# Designing a minibinder against the tail terminator

The target is the tail terminator protein: MARPRLELQKILKDIVPNVYFQPPNNLQMAYPCIIYARDNMDVSYADNGPYRHAIRYEVTVIDQNPDSALVDQVALLPLASHNRFFTADNLNHDVFTLYF

The starting minibinder: SELTLEDLQEEYKRIMNNFYSNMKLLMQDKKKGKVKGDKPHNWAYKKIQKKKKKSGSSGPMSDEDFEELLKEIIEDFMQDLMELMMVLFKLLSQ

Co-folded model of the target and the binder:
Amino acid sequence: MARPRLELQKILKDIVPNVYFQPPNNLQMAYPCIIYARDNMDVSYADNGPYRHAIRYEVTVIDQNPDSALVDQVALLPLASHNRFFTADNLNHDVFTLYF
Amino acid sequence: SELTLEDLQEEYKRIMNNFYSNMKLLMQDKKKGKVKGDKPHNWAYKKIQKKKKKSGSSGPMSDEDFEELLKEIIEDFMQDLMELMMVLFKLLSQ
């Protein structure tokens, strides 16, 4: 069952004010933030039954704080799992897979 | 928490800005013959780079790459607009 992305947007904004969905190259982002994008998962419509698919998102927490509370809060979201961590430009990136 | 009209207005602005910015970038890359998508959050170019890597293709943007990127930008725009319209309809029917 796919839920509206805007509900996910609002859930993420309850965690941190700066939430960016698939931001373009020229957007100046503020940190800490969450960015997210639709993953390569196929989306299909249900025929005559209940929806069987959730949309997979890649959700990244970007924070200067290595002990970021935002990471813990995203980890607690239903159907969220931590995928990987990396640093770039002195910012910590914690990448999750989230089904919504 | 429930979606508000302010939430929908913010999303409308994002959709329009994203479409404009992505189209501008695509037209610049076509003119220069470069694909600029190495930033971790540039999803459209990330998708194309994955396909190029799998096929072994490299070099300046082909007409096929341009058409594929254009299709992805338009489909994303249309999907975002459809979702916004559905949420607006739900909000107004309460």

All structures and binding outcomes here are computed predictions, not measurements.

## 1. What does L3->M + R14->F + E83->I do?

The binder's L3 rests on target L6 and K10. Its R14 contacts target F21 near the like-charged R5, and its E83 forms a salt bridge with target R38.

Result: Predicted binding is far weaker. No reliable pose emerges, so there are no new contacts to explain the loss.

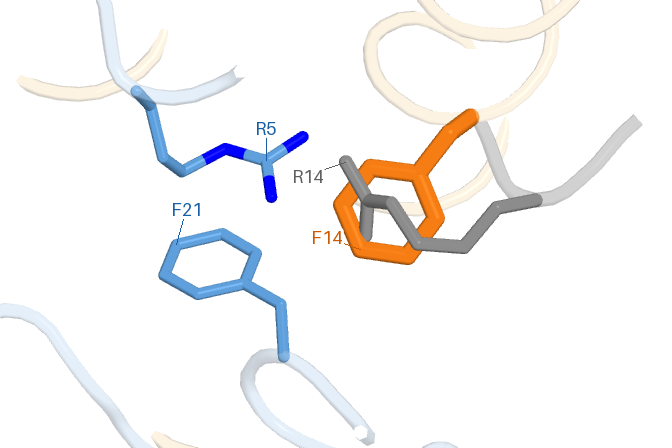
R14->F near target R5 and F21, with the old side chain gray, the new one orange and target residues blue. Dashes in these pictures mark polar contacts in a single prediction; the text goes by what most predictions agree on, which may be fewer bonds.

## 2. How does D80->Q fare?

D80, in the binder's third helix, pairs with target R38.

Result: This replacement is predicted to strengthen binding and becomes the running best. Q80 trades the salt bridge for packing against target F21, and binder D76 also loses its bridge to R38. The new packing may compensate, though the contacts do not clearly explain the gain.

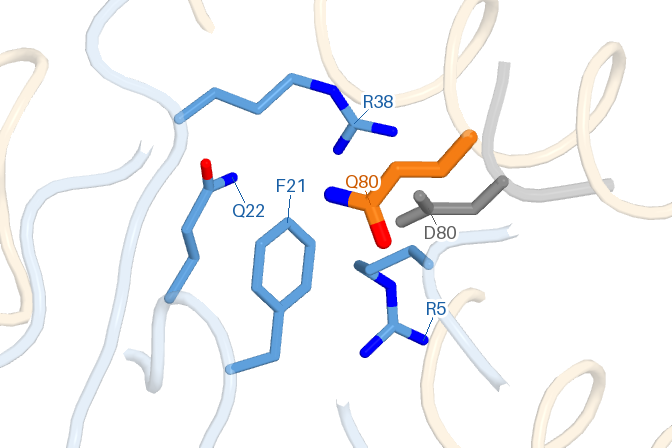
D80->Q with target R5, F21, Q22 and R38.

## 3. What happens with E2->Q + E11->M + E83->D?

Binder E2 grazes target K10, E11 pairs with target R5 and touches L6, and E83 pairs with target R38.

Result: The variant is predicted to be very harmful, and no dependable pose is found. Removing two negative charges that face basic residues is a possible cause.

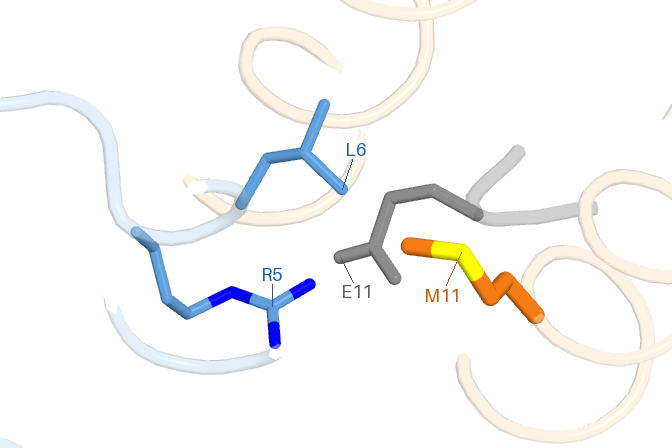
E11->M with target R5 and L6.

## 4. What comes of L3->F + N42->G?

Both are binder loop positions: L3 lies against target L6 and K10, and N42 hydrogen-bonds to target N25.

Result: Predicted binding is weaker. F3 adds contact with target E7, while G42 bonds to N25 through its backbone. Glycine removes the side-chain amide and may loosen the loop, but neither replacement is tested alone.

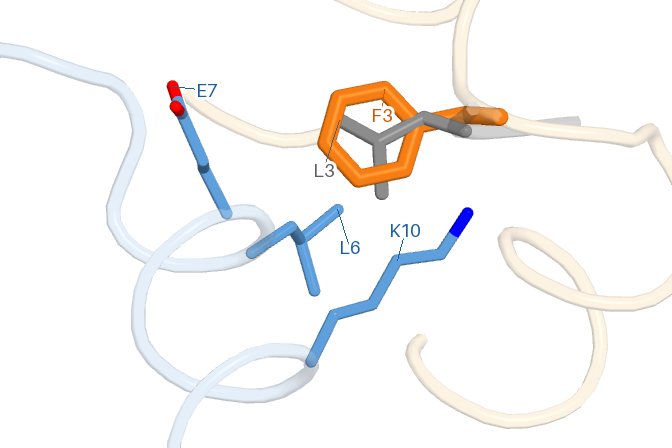
L3->F with target L6, E7 and K10.

## 5. How does K39->N + Y45->N change things?

The binder's loop residue K39 only brushes target N25. Y45, in its second helix, has no lasting target contact.

Result: The pair is predicted to be helpful and is carried forward. The pose shifts, and N39 hydrogen-bonds to the backbone of target P24 while touching N25 and M29. N45 remains out of contact. A short amide plausibly fits this target loop better than a long lysine, although the gain belongs to the pair.

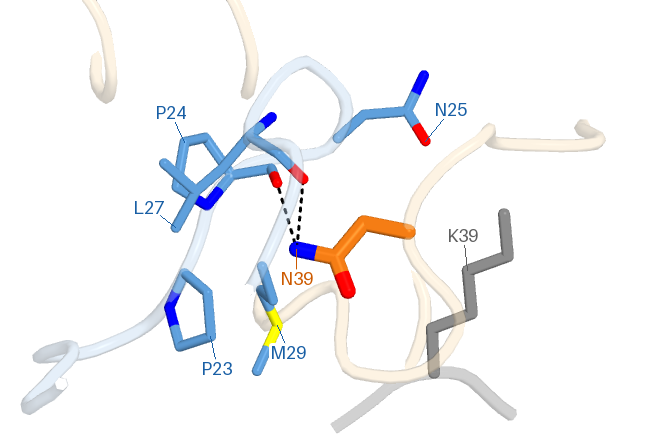
K39->N, with the old binder overlaid on the new pose, beside target P23, P24, N25, L27 and M29.

## 6. What about H41->E + K46->Q + Q80->D?

Binder H41 sits on target M29, I35 and I62, K46 skims target I35, and Q80 leans on target F21.

Result: Predicted binding is stronger, making this the running best. E41 keeps the packing and adds a hydrogen bond to target H93, Q46 makes no steady contact, and D80 restores the bridge to target R38. Glutamine won at position 80 earlier, so either the other replacements carry this gain or the preference depends on context.

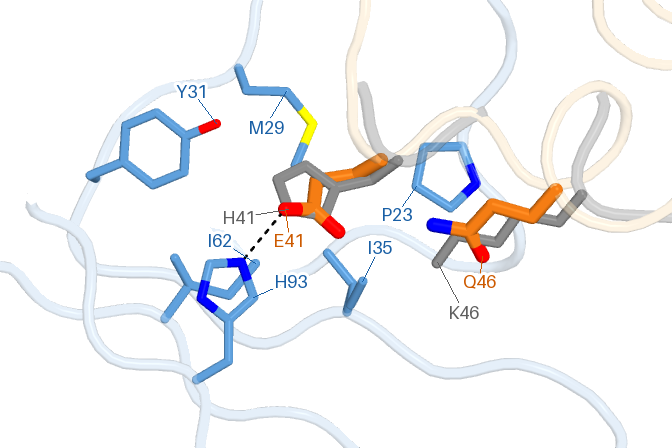
H41->E + K46->Q with target P23, M29, Y31, I35, I62 and H93.

## 7. What does D76->S do?

In the binder's third helix, D76 hydrogen-bonds to target Q22 and pairs with R38.

Result: The replacement is predicted to be harmless, but no better, and is not kept. S76 retains only the bond to Q22. The salt bridge seems dispensable, perhaps because binder D80 and E83 also engage R38.

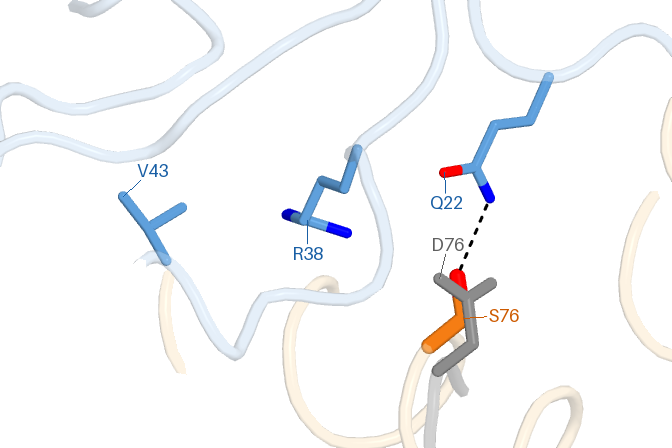
D76->S with target Q22, R38 and V43.

## 8. How does L3->R + E41->N + K90->Y fare?

Binder L3 touches target L6 and K10. E41 covers target M29, I35 and I62 and bonds to H93, while binder K90 has no steady partner.

Result: This combination is predicted to weaken binding sharply. R3 and Y90 make no lasting contact, and the shorter N41 loses I62 and H93. Lost packing at both sites may contribute, and arginine is probably a poor neighbor for target K10.

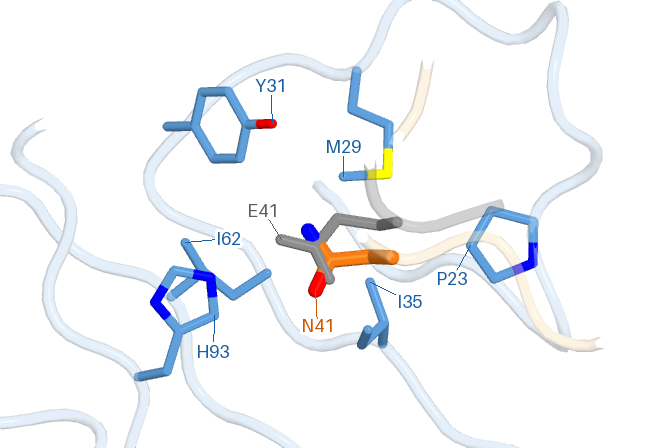
E41->N with target P23, M29, Y31, I35, I62 and H93.

## 9. What happens with K36->P + D76->S?

The backbone of binder K36 hydrogen-bonds to target N25, and D76 engages target Q22 and R38.

Result: Predicted binding is much weaker. S76 keeps Q22, but the pose shifts and binder positions 21, 36, 38 and 39 lose hydrogen bonds to target P24 or N25. Since D76->S alone was tolerated, proline is the likely cause: it lacks a backbone NH and constrains the loop.

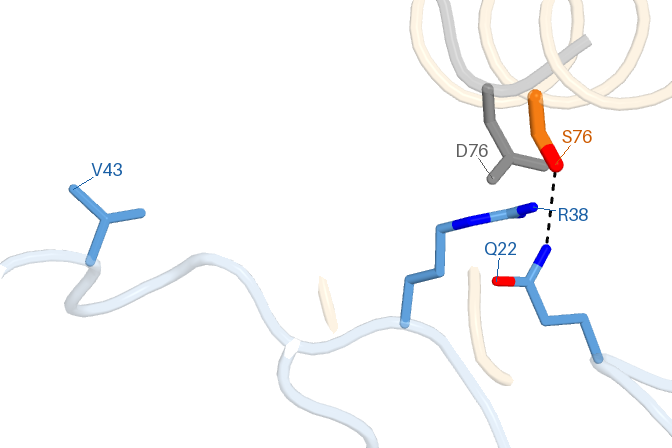
D76->S with target Q22, R38 and V43.

## 10. What comes of L3->F + E83->D?

Binder L3 meets target L6 and K10, and E83 pairs with target R38.

Result: Predicted binding is about the same, so the running best stands. F3 again reaches target E7 and D83 keeps the bridge, though binder D7 loses its own to target K10. Both conservative replacements appear tolerable here, hinting that their companions caused the losses in variants 3 and 4.

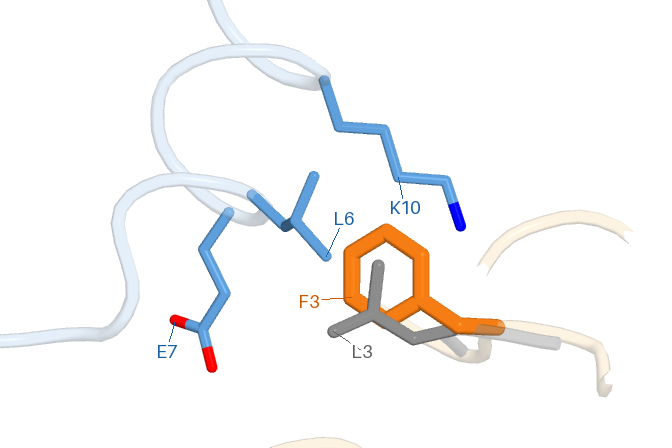
L3->F with target L6, E7 and K10.

## 11. How does N17->T + N42->H change things?

N17, in the binder's first helix, hydrogen-bonds to target N26. Binder N42 touches and bonds to target N25.

Result: The pair is predicted to weaken binding. T17 loses its contact. H42 keeps the N25 bond and adds target P24, but binder N39 slips off N25. Either the missing N26 bond or the bulkier ring could be responsible.

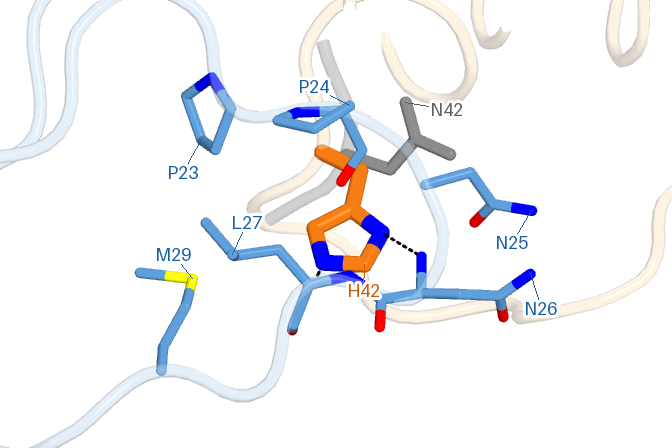
N42->H with target P23, P24, N25, N26, L27 and M29.

## 12. What about N39->R + E41->Y + D76->N?

Binder N39 bonds to the backbone of target P24 and touches N25 and M29. E41 contacts target M29, I35, I62 and H93, and D76 engages target Q22 and R38.

Result: Predicted binding is far weaker. R39 gives up P24 and M29 and bonds to the N25 backbone, Y41 keeps the packing without H93, and N76 holds only Q22. Binder S21, D38 and W43 also lose hydrogen bonds, suggesting that the long arginine may unsettle the loop's fit.

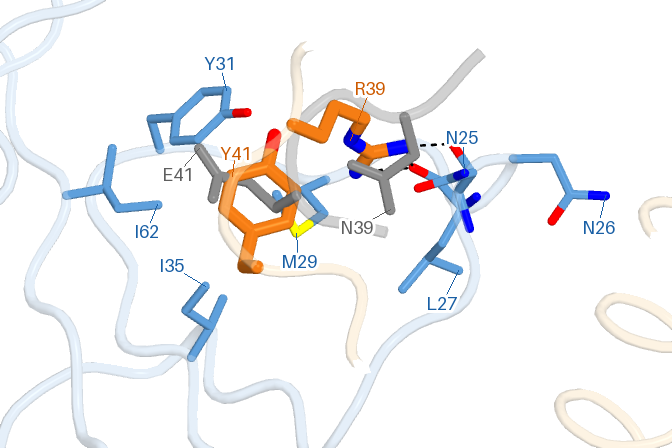
E41->Y + N39->R with target N25, N26, L27, M29, Y31, I35 and I62.

## 13. What does L8->N + E75->F do?

L8, in the binder's first helix, scarcely meets target L6. E75, in its third, has no steady contact.

Result: The variant is predicted to leave binding essentially unchanged and is set aside. N8 loses contact and F75 just grazes target N40. Binder Q79 gains a bond to N40 while E83 loses its bridge to target R38, changes that may cancel.

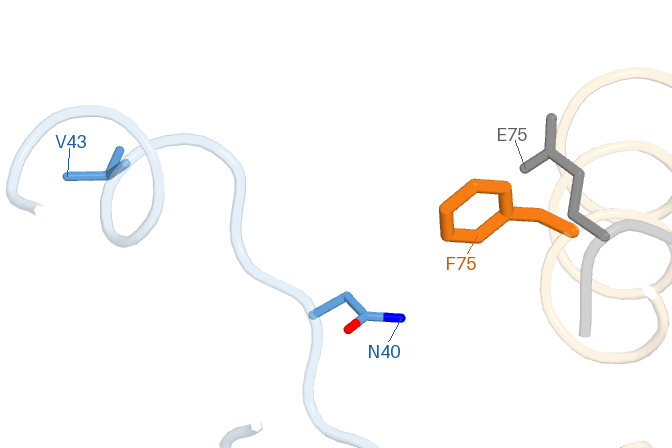
E75->F with target N40 and V43.

## 14. How does R14->A + E41->Y fare?

Binder R14 touches target F21 but lies close to the positive R5. E41 rests on target M29, I35 and I62 and bonds to H93.

Result: These replacements are predicted to strengthen binding and give the new running best. Y41 keeps those contacts and adds packing on target Y31 and H93. A14 makes no steady contact. Tyrosine suits a greasy patch with a polar rim, and alanine probably relieves repulsion, but their shares cannot be separated. Tyrosine's return also points to its companions as the trouble in variant 12.

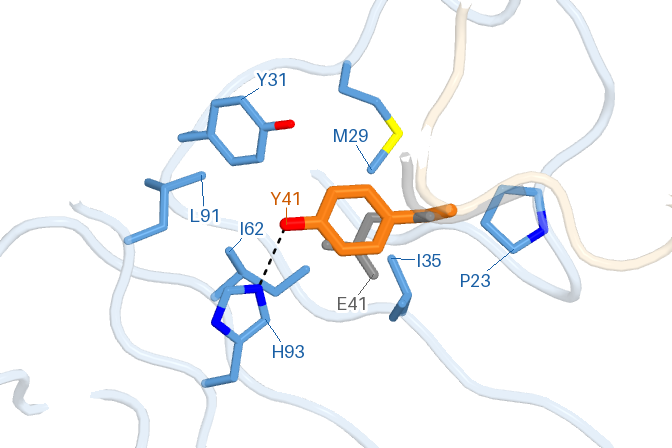
E41->Y with target P23, M29, Y31, I35, I62, L91 and H93.

## 15. What happens with L8->N + D38->N?

Binder L8 now rests on target L6, while the loop residue D38 lightly touches target N25 and N26.

Result: Predicted binding is weaker. N8 hardly reaches L6. N38 gains a backbone bond to N25, but binder N18 and N42 lose hydrogen bonds. Leucine may matter more now that it packs, or the loop change may be at fault.

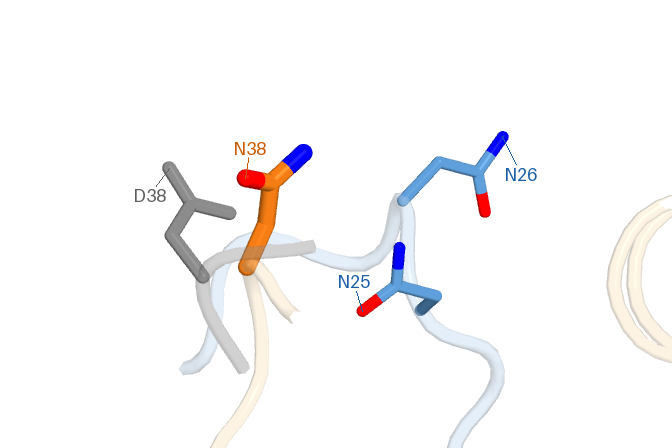
D38->N with target N25 and N26.

## 16. What comes of W43->Y?

W43, in the binder's second helix, lies against target Q22 and shares a backbone hydrogen bond with P23.

Result: This replacement is predicted to be harmful. Y43 still touches Q22 but loses the P23 bond, and binder N42 switches its bond from target N25 to P23. The larger tryptophan ring probably helps position the neighboring backbone.

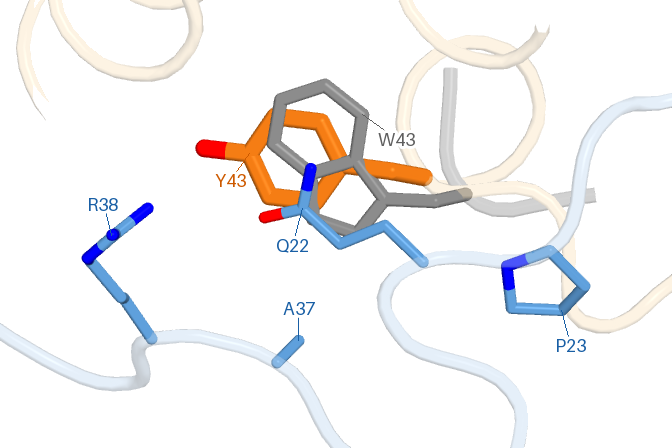
W43->Y with target Q22, P23, A37 and R38.

## 17. How does N18->V + N39->F + W43->H change things?

Binder N18 bonds to the backbone of target F21 and Q22 and touches P24. N39 bonds to target P24 and touches M29, and W43 holds target Q22 and P23.

Result: The trio is predicted to weaken binding greatly. V18 merely touches Q22, F39 spreads over target P23, P24, N25 and M29, and H43 moves to target A37. All three positions lose hydrogen bonds to the target backbone, which extra packing apparently cannot replace.

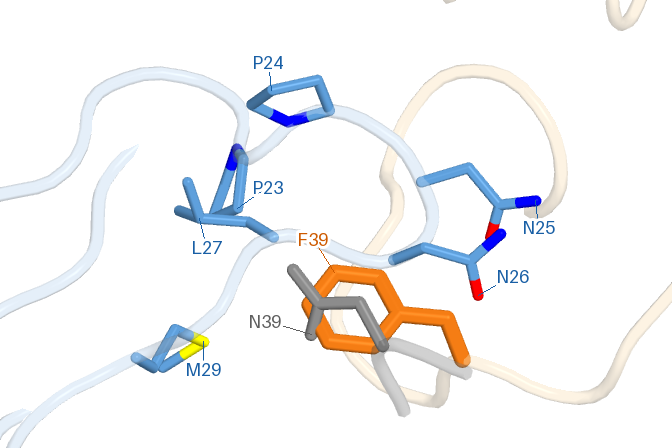
N39->F with target P23, P24, N25, N26, L27 and M29.

## What the predictions favor

The best design overall is variant 14, with a confident modelled interface and far stronger predicted binding than the start. Its net changes are R14->A + K39->N + H41->Y + Y45->N + K46->Q.

Its sequence: SELTLEDLQEEYKAIMNNFYSNMKLLMQDKKKGKVKGDNPYNWANQKIQKKKKKSGSSGPMSDEDFEELLKEIIEDFMQDLMELMMVLFKLLSQ

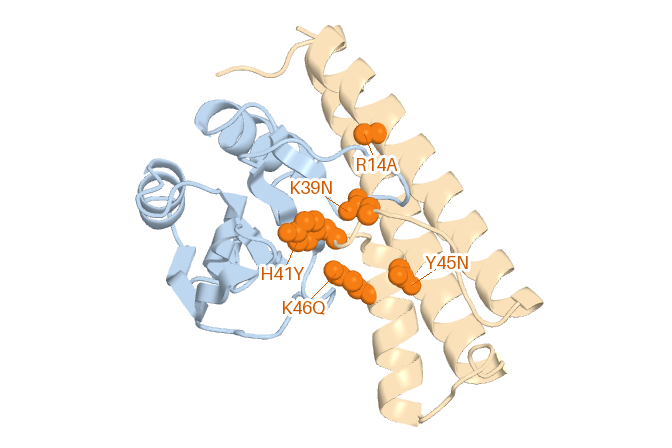
The final complex, with the target pale blue, the binder pale orange and side chains that differ from the start as orange spheres.

Along target F21 to N26, the predictions favor compact hydrogen-bonding side chains: binder N18, S21, N39 and N42, supported by the K36 backbone and the large ring of W43. On the patch formed by target M29, Y31, I35, I62 and H93, they favor a residue at binder position 41 that both packs and hydrogen-bonds, with tyrosine in the best design.

The target's basic residues are met by acids: binder D7 at K10, E11 at R5, and D80 at R5 and R38. The bridge from binder D76 appears optional. Target L6 is covered by the binder's hydrophobic L3, L8 and L84, with phenylalanine apparently tolerated at position 3.

The predictions argue against shrinking binder W43 and, less directly because these changes came in groups, against proline at 36, long or bulky residues at 39, replacing N42, and positive charges facing target R5 or K10.